We start with an 82-residue minibinder and its target, a flavodoxin-like domain-containing protein from Bacillota.

Here is the target: MKNLVIFYSLEGNTRLIANTIAKTINADILEVRTKKKYYDKGFRKYFFGGKDVLFKVKPQLEEIDKNINSYENIFIGTPIWVGTYAPAYNTFLEKYKIQNKKIALFACHGGGGALKFYNNIKEKIPNNKFIGEIDFFELLIVIKKSVWKKYQNGQNQ

And here is the starting design: SILEKIKKLRRELAEVKRKFEKDSEPKALKKHKKAHKKVKKEFDKVFLEVKNTDASEEAPENNKLLALELISLWAQMALATN

Modelled complex:
């Protein structure tokens, strides 16, 4: 009935999926943003992002503009960093107690899948009904602008 | 084609949802759960086909577009089965 898509995205892949889901199910969108910027290129991307995952760093977050408790169905999306969700969710899931919701999970990864992410989320916010899970190899979903315009026009037919 | 399979799945999901809304008796619920499971099984086959169709230089954008269609369908299925 009332739907929300929550996501974190560094390079835009998870944002593309989140926007596609939100348009399909007429959902509100909540982008989780960290105050500190993570590197999105080269060795620094993997080194500093991976370190924060390993040490379970809780980055400070930007304020959110949605009341999460007002939604019944919540889609939660992340890029996979070192097998699990991005560090932003270490802070987000502690700050915002999500329970008694229907939750679907989606993830983008570089080839390692998302099983650990699914398990970690279910352990962290267990008092919810998990209604679906999906993962994508991130290179499959990188789309040129021209192809994206064609796709959006085709949906109206 | 994969696009035609996706269109077929979308129609089947809509039909299962429509039948469930019209007949929610306990006996019908088991039948509707079985119908949803069948659609989910077919979805998994099509999704695997797209995942295994590695993007060649000739048609990489087409496979990515199909992945977005499948994401859309997945979201609808997740809500429809629960």
């Amino acid at each position: 009935m009332k739907n929300l898509v929550i996501f974190y995205s560094l390079e835009g892949n998870t944002r593309l999926i989140a926007n596609t889901i939100a348009k399909t199910i007429n959902a509100d969108i909540l982008e989780v943003r960290t105050k500190k910027k993570y590197y999105d290129k080269g060795f620094r991307k993997y080194f500093f992002g991976g370190k924060d995952v390993l040490f379970k760093v809780k980055p400070q977050l930007e304020e959110i503009d949605k009341n999460i408790n007002s939604y019944e169905n919540i889609f939660i999306g992340t890029p996979i960093w070192v097998g699990t969700y991005a560090p932003a969710y270490n802070t987000f899931l502690e700050k915002y107690k999500i329970q008694n919701k229907k939750i679907a999970l989606f993830a983008c990864h570089g080839g390692g899948g998302a099983l650990k992410f699914y398990n970690n989320i279910k352990e962290k916010i267990p008092n919810n009904k998990f209604i679906g899970e999906i993962d994508f190899f991130e290179l499959l979903i990188v789309i040129k602008k021209s192809v994206w315009k064609k796709y959006q026009n085709g949906q109206n037919q | 084609s994969i696009l035609e399979k996706i269109k077929k799945l979308r129609r089947e999901l809509a039909e299962v949802k429509r039948k469930f809304e019209k007949d929610s008796e306990p006996k019908a619920l088991k039948k509707h759960k079985k119908a949803h499971k069948k659609v989910k099984k077919e979805f998994d086959k099509v999704f695997l086909e797209v995942k295994n169709t590695d993007a060649s230089e000739e048609a990489p954008e087409n496979n990515k577009l199909l992945a977005l269609e499948l994401i859309s369908l997945w979201a609808q299925m997740a809500l429809a089965t629960n």

Every structure and binding outcome that follows is a computational prediction, not a measurement.

The binder lays its third helix along a largely hydrophobic surface. Its L68, I71 and A75 meet a target helix carrying L16, I17 and I21, while its W74, A78 and L79 reach the strands around target F75. From the second helix, binder F47 rests on target I134 and F136, and binder K51 forms a salt bridge with target D135. This is our first lead, and all swaps are made in the binder.

## Design 1: K64I

The binder bearing K64I is predicted to stick about as well as the current lead. This third-helix lysine lies along target L140 through I143 and hydrogen-bonds to the backbone of V142. Isoleucine touches only V142 and I143, and its side chain cannot make that bond. New packing elsewhere, on target L139 and T20, may compensate. We keep the lysine.

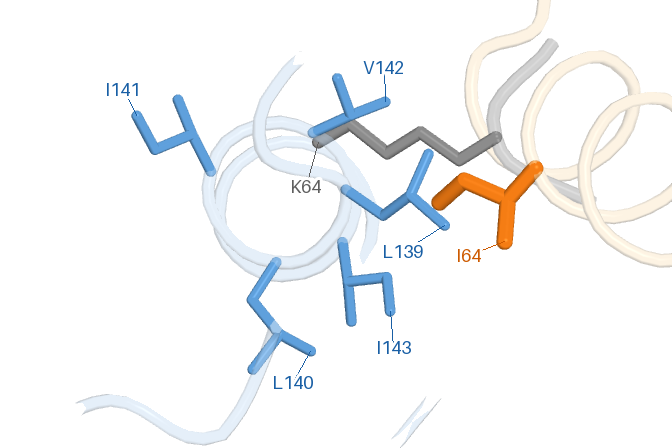
K64I beside target L139 through I143, with the old side chain gray, the new one orange and the target's residues blue. Throughout, dashed lines are the polar contacts of just the one model drawn; the text counts only contacts that most of the models share.

## Design 2: L68M and I71V

When L68M and I71V enter the current lead, predicted binding holds about steady. Methionine keeps target L16 but trades I143 and W148 for I17 and T20. Valine retains isoleucine's partners, target I17, I21 and F136, and adds T20. Both remain hydrophobic, which probably suits this patch. The lead stays as it is.

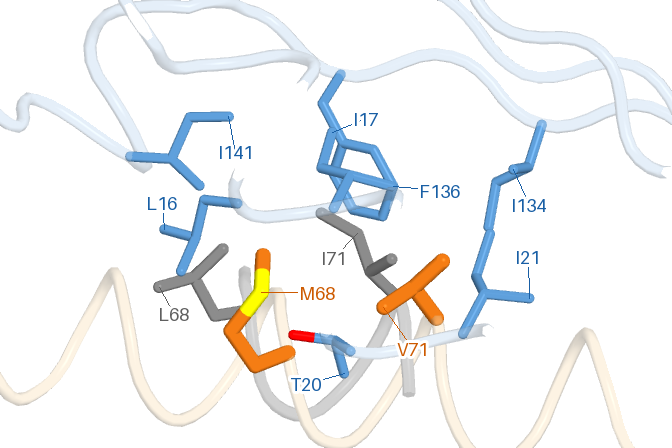
L68M and I71V among target residues including L16, I17, T20, I21 and F136.

## Design 3: I71M and L79H

Introducing I71M and L79H sharply decreases the computed affinity. Methionine at 71 loses target I21. Near the end of the helix, histidine at 79 hydrogen-bonds to target N3 and keeps I25, but gives up N73 and F75. Binder A75 and A78 also lose packing. The hydrophobic face appears to fit less snugly, though we cannot assign the damage to either swap. Neither is kept.

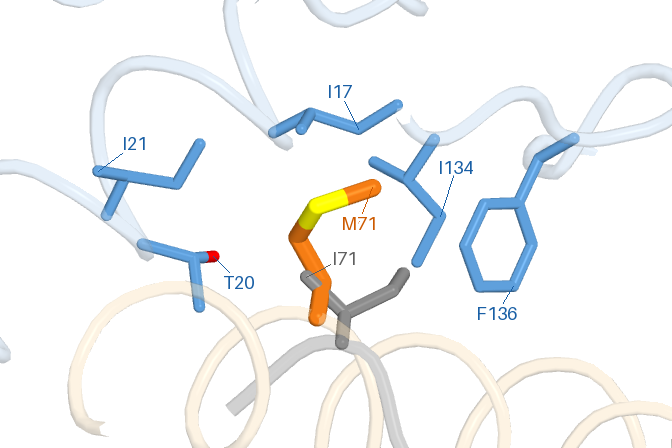
I71M with target I17, T20, I21, I134 and F136.

## Design 4: L65Y

For L65Y, the affinity prediction is no real departure from the current lead. Leucine, on the third helix, leans against target Y151. Tyrosine preserves that contact, packs against target V147 and hydrogen-bonds to its backbone. An extra hydrogen bond need not pay, since polar groups give up water to form one. We stay with leucine.

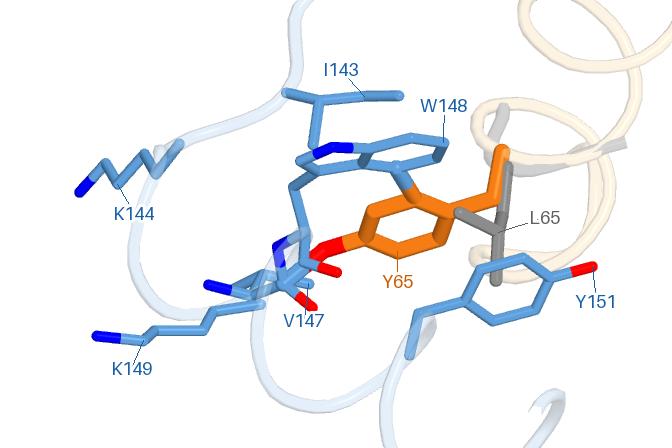
L65Y near target residues including V147, W148 and Y151.

## Design 5: E61K

In the E61K variant, modelled recognition of the target roughly equals that of the current lead. Glutamate, early in the third helix, touches target V147, whereas lysine finds no lasting partner. Reversing the charge changes so little that this position probably contributes little here. The swap is set aside.

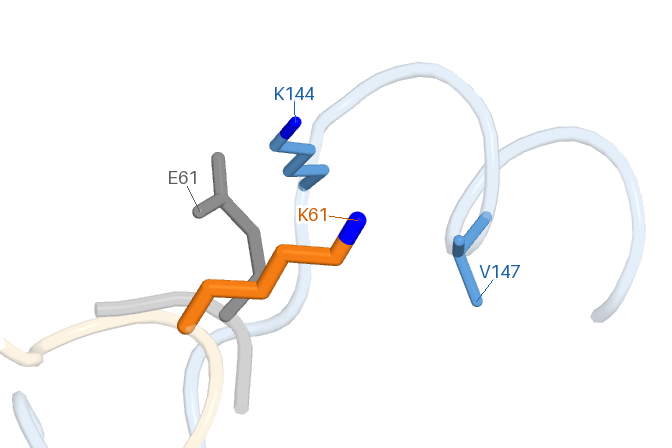
E61K with target K144 and V147.

## Design 6: V50A and I71E

The binder bearing V50A and I71E is expected to stick far worse than the current lead. Position 50, on the second helix, only grazes the target either way. Glutamate at 71 loses target I21 and puts a charge beside I17 and F136. The pose shifts, binder F47 leaves target F136, and binder S72 loses its hydrogen bond to target T24. Burying that charge is the likely cost, although the swaps are not separated. We drop both.

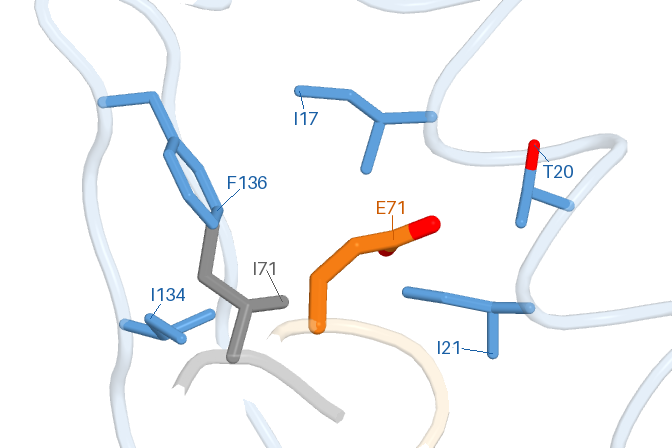
I71E among target I17, T20, I21, I134 and F136.

## Design 7: L65F and L79F

When L65F and L79F go in, computed binding stays about level. Phenylalanine at 65 adds target I143, V147 and W148 to its contact with Y151. At 79, the ring keeps target N73 and F75 while exchanging I25 for K102 and I131. However, binder W74 loses its hydrogen bond to the backbone of target E133, and binder A78 leaves target I131. Gains and losses may cancel, and the lead is unchanged.

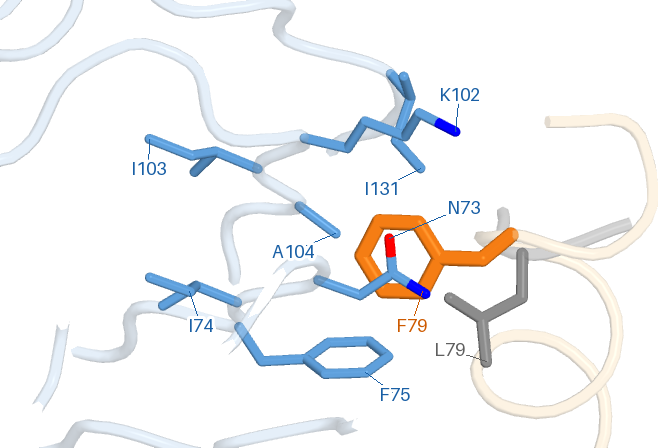
L79F beside target residues including N73, F75, K102 and I131.

## Design 8: N82I

Introducing N82I increases the predicted affinity. At the binder's tail, asparagine lies against target K129 and I131, with a backbone hydrogen bond to K102. Isoleucine's backbone bonds to target K129 instead. Next door, binder T81 now packs against target I131 and bonds to its backbone, while binder I71 picks up target T20. The benefit may come from reseating the tail, since isoleucine shows no packing of its own. This becomes the current lead.

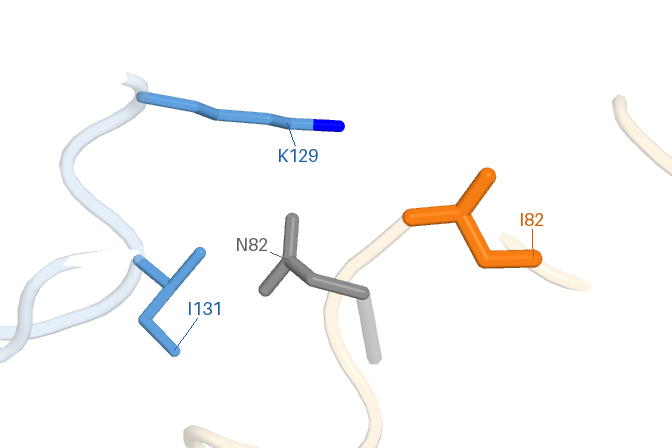
N82I with target K129 and I131.

## Design 9: E69I

For E69I, the affinity prediction is a decline from the current lead. In that lead, this third-helix glutamate hydrogen-bonds to target Y151. Isoleucine can only rest against the tyrosine, which now bonds to binder S72. That replacement apparently does not make up for the carboxylate, so glutamate stays.

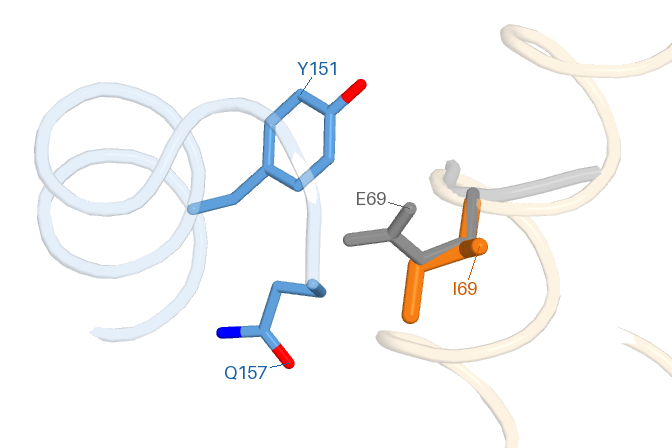
E69I with target Y151 and Q157.

## Design 10: L79K

In the L79K variant, predicted recognition is poorer than in the current lead. Leucine nestles against target I25, N73 and F75, and lysine holds on to I25 alone. Its charged tip probably prefers water to this largely nonpolar site. We keep leucine.

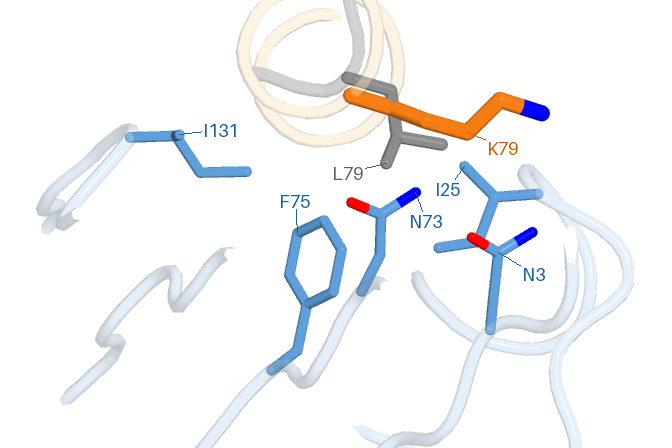
L79K near target N3, I25, N73, F75 and I131.

## Design 11: A75M

The binder bearing A75M is predicted to stick far worse than the current lead. Alanine faces target I21 and F75, and methionine reaches T24 and I25 as well. But look farther away: binder F43, F47 and L68 lose target I134, F136 and L16, respectively. A larger side chain here seems to act as a wedge, gaining local contacts while loosening distant ones. Alanine stays.

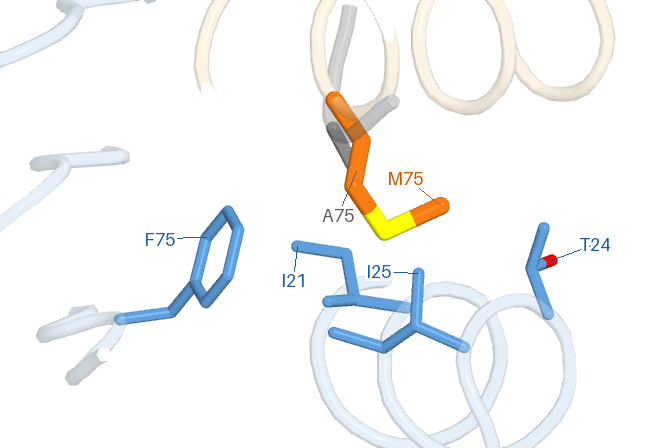
A75M among target I21, T24, I25 and F75.

## Design 12: I82E

When I82E enters the current lead, modelled binding declines. You might expect glutamate to pair with target K102 or K129, but it merely brushes them. The backbone hydrogen bond to K129 disappears, as does the bond from binder T81 to target I131. This again suggests that the seating of the tail matters, and we retain isoleucine.

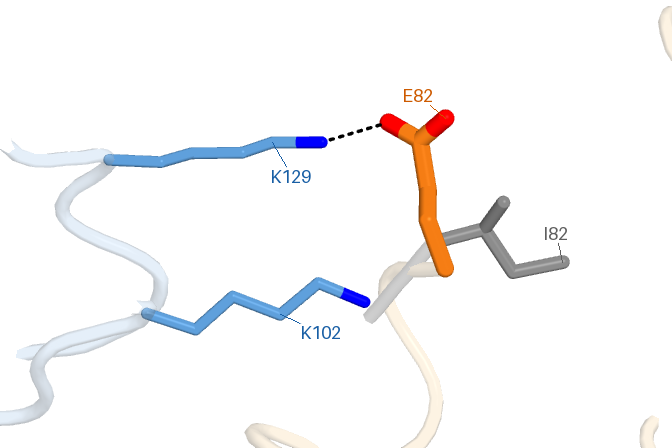
I82E with target K102 and K129.

## Design 13: W74F and I82N

Introducing W74F and I82N lowers the expected affinity. Tryptophan spreads across the target's strands and hydrogen-bonds to the backbone of E133. Phenylalanine, smaller and without a ring nitrogen, loses that bond along with target I21, L105 and F106. Restoring asparagine at 82 comes with loss of the tail's bonds to target K129 and I131. Either swap could contribute, and neither goes forward.

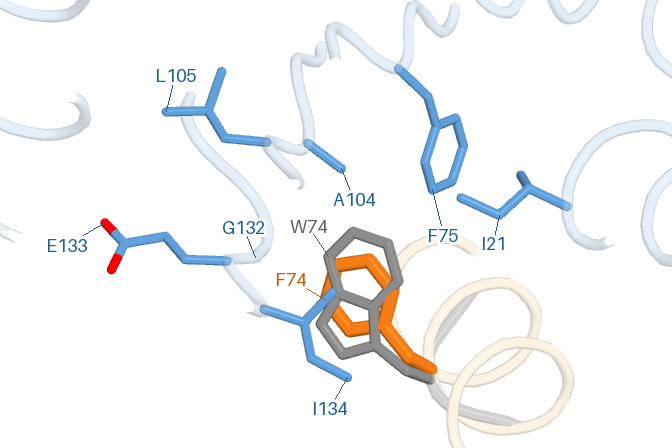
W74F beside target residues including I21, F75, A104, L105 and E133.

## Design 14: L79V

For L79V, the computed affinity shows little departure from the current lead. Valine is shorter than leucine yet reaches the same target residues, I25, N73 and F75. Elsewhere, binder A67 gains target F136 and binder T81 loses its bond to target I131. A smaller hydrophobic side chain seems sufficient, but the lead keeps leucine.

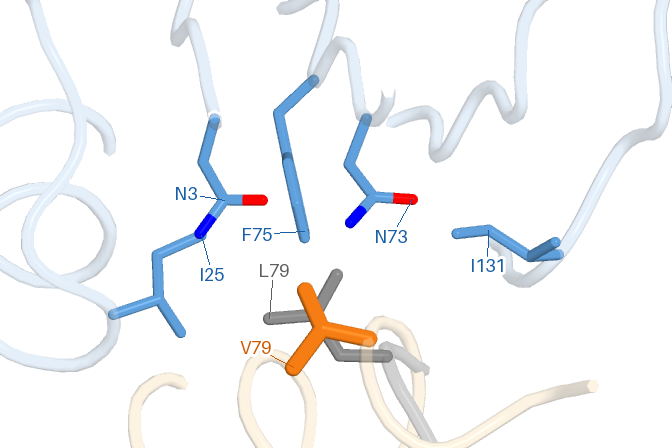
L79V near target N3, I25, N73, F75 and I131.

## Design 15: F43Y and P60I

In the variant with F43Y and P60I, predicted recognition is greatly improved over the current lead. On the second helix, phenylalanine at 43 touches target I134, whereas tyrosine meets F136. Early in the third helix, proline at 60 has no stable partner, whereas isoleucine packs against target V142, K145 and S146.

The pose also shifts. Binder K40 settles on target I134 and F136 and hydrogen-bonds to the backbone of D135. Binder F47 leaves target I134 and F136, and binder A67 leaves target L140. Replacing proline may steady the helix while adding a hydrophobic contact, but the credit belongs to the pair. Both swaps join N82I in the current lead.

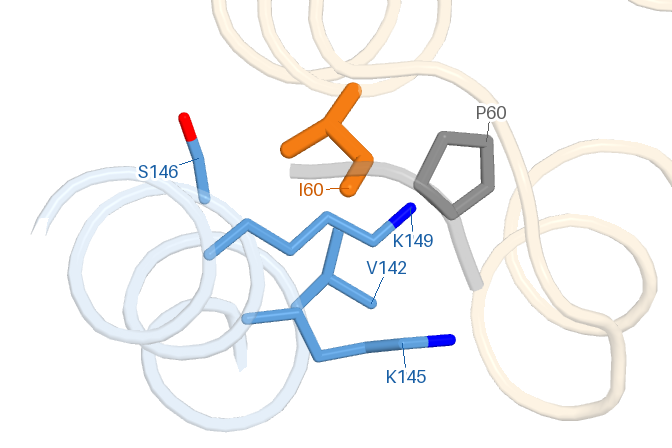
P60I with target V142, K145, S146 and K149, the old binder overlaid on the new pose.

## Design 16: Q76K

The binder bearing Q76K is expected to stick about as well as the current lead. Glutamine and lysine both lean from the third helix onto target T24. Their hydrocarbon stems probably serve equally well, whatever the charge at the tip. We keep glutamine.

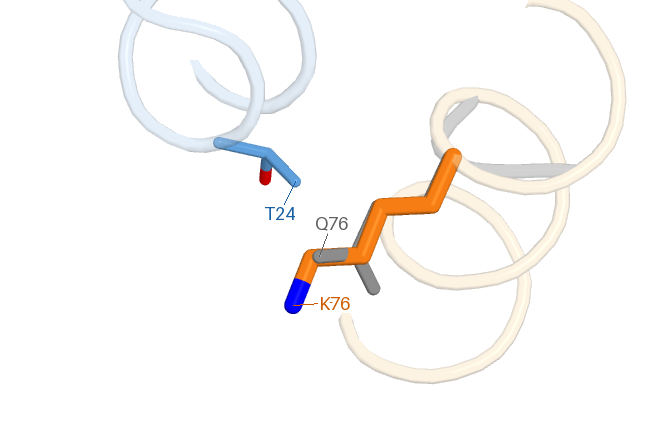
Q76K beside target T24.

## Design 17: K51L and I82N

When K51L and I82N are introduced, predicted binding holds roughly steady. Like lysine in this pose, leucine at 51 touches target I141 and V142 and bonds through its backbone to K145. Isoleucine at 82 now only skims target K129, while asparagine packs against it and forms a hydrogen bond. Binder D44, I60 and L70 lose some packing. Isoleucine's earlier advantage may depend on the pose, though the paired swaps leave that open. Neither is adopted.

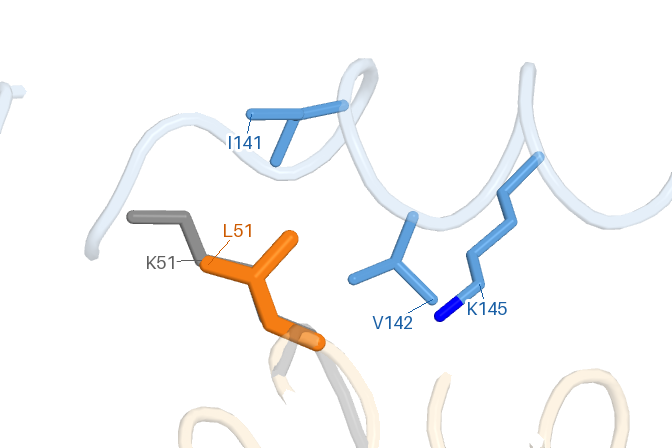
K51L with target I141, V142 and K145.

## Design 18: V50L and I82K

Introducing V50L and I82K leaves the modelled affinity essentially unchanged. Leucine at 50 repeats valine's contact with target V142 and its backbone bond to K145. Lysine at 82 makes a backbone bond to target K129, which isoleucine hardly reaches, while binder K51 loses target V142. These look like minor trades, and the lead stands.

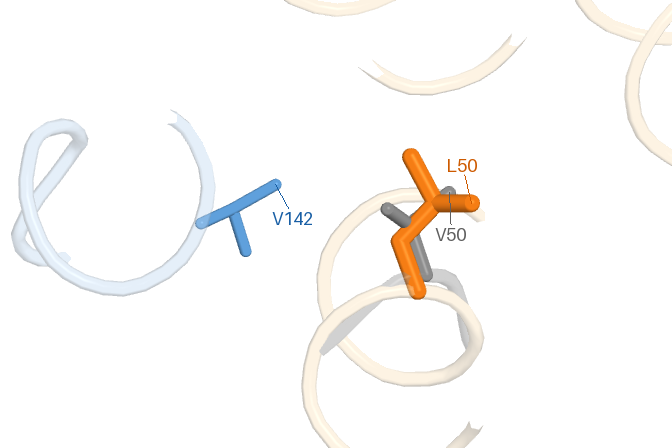
V50L beside target V142.

## What this target asks of a binder

The best overall is design 15, which carries F43Y, P60I and N82I and is predicted to bind far better than the start, with a confidently modelled interface.

Here is its sequence: SILEKIKKLRRELAEVKRKFEKDSEPKALKKHKKAHKKVKKEYDKVFLEVKNTDASEEAIENNKLLALELISLWAQMALATI

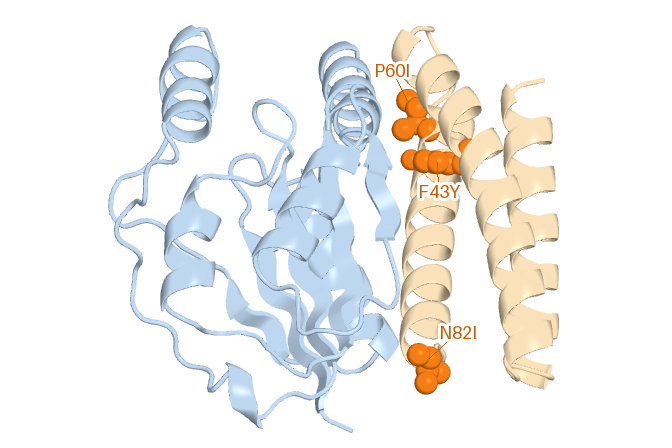
The whole final complex, with the target pale blue, the binder pale orange and the side chains that differ from the start as orange spheres.

The predictions favor a closely fitted hydrophobic face on the binder's third helix. That means a branched nonpolar residue at 71 against target I17, I21 and F136, a small alanine at 75, and a hydrophobic residue at 79 that reaches target F75. Tryptophan at 74 looks worth keeping for its broad packing and hydrogen bond, although it is never swapped alone.

Around that core, they favor tyrosine at 43 together with isoleucine at 60, facing target F136 and the helix around V142. Glutamate is preferred to isoleucine at binder position 69. At 82, isoleucine helps in the earlier pose, while asparagine and lysine are tolerated in later paired swaps. Binder positions 61, 64, 65 and 76 accept the swaps tried with little predicted effect.

The predictions argue against bulk at 75, lysine at 79 and glutamate at 82. From paired swaps, they also cast doubt on glutamate or methionine at 71 and histidine at 79. And they favor judging each swap by the whole interface, because a side chain can gain neighbors while the rest of the binder loses them.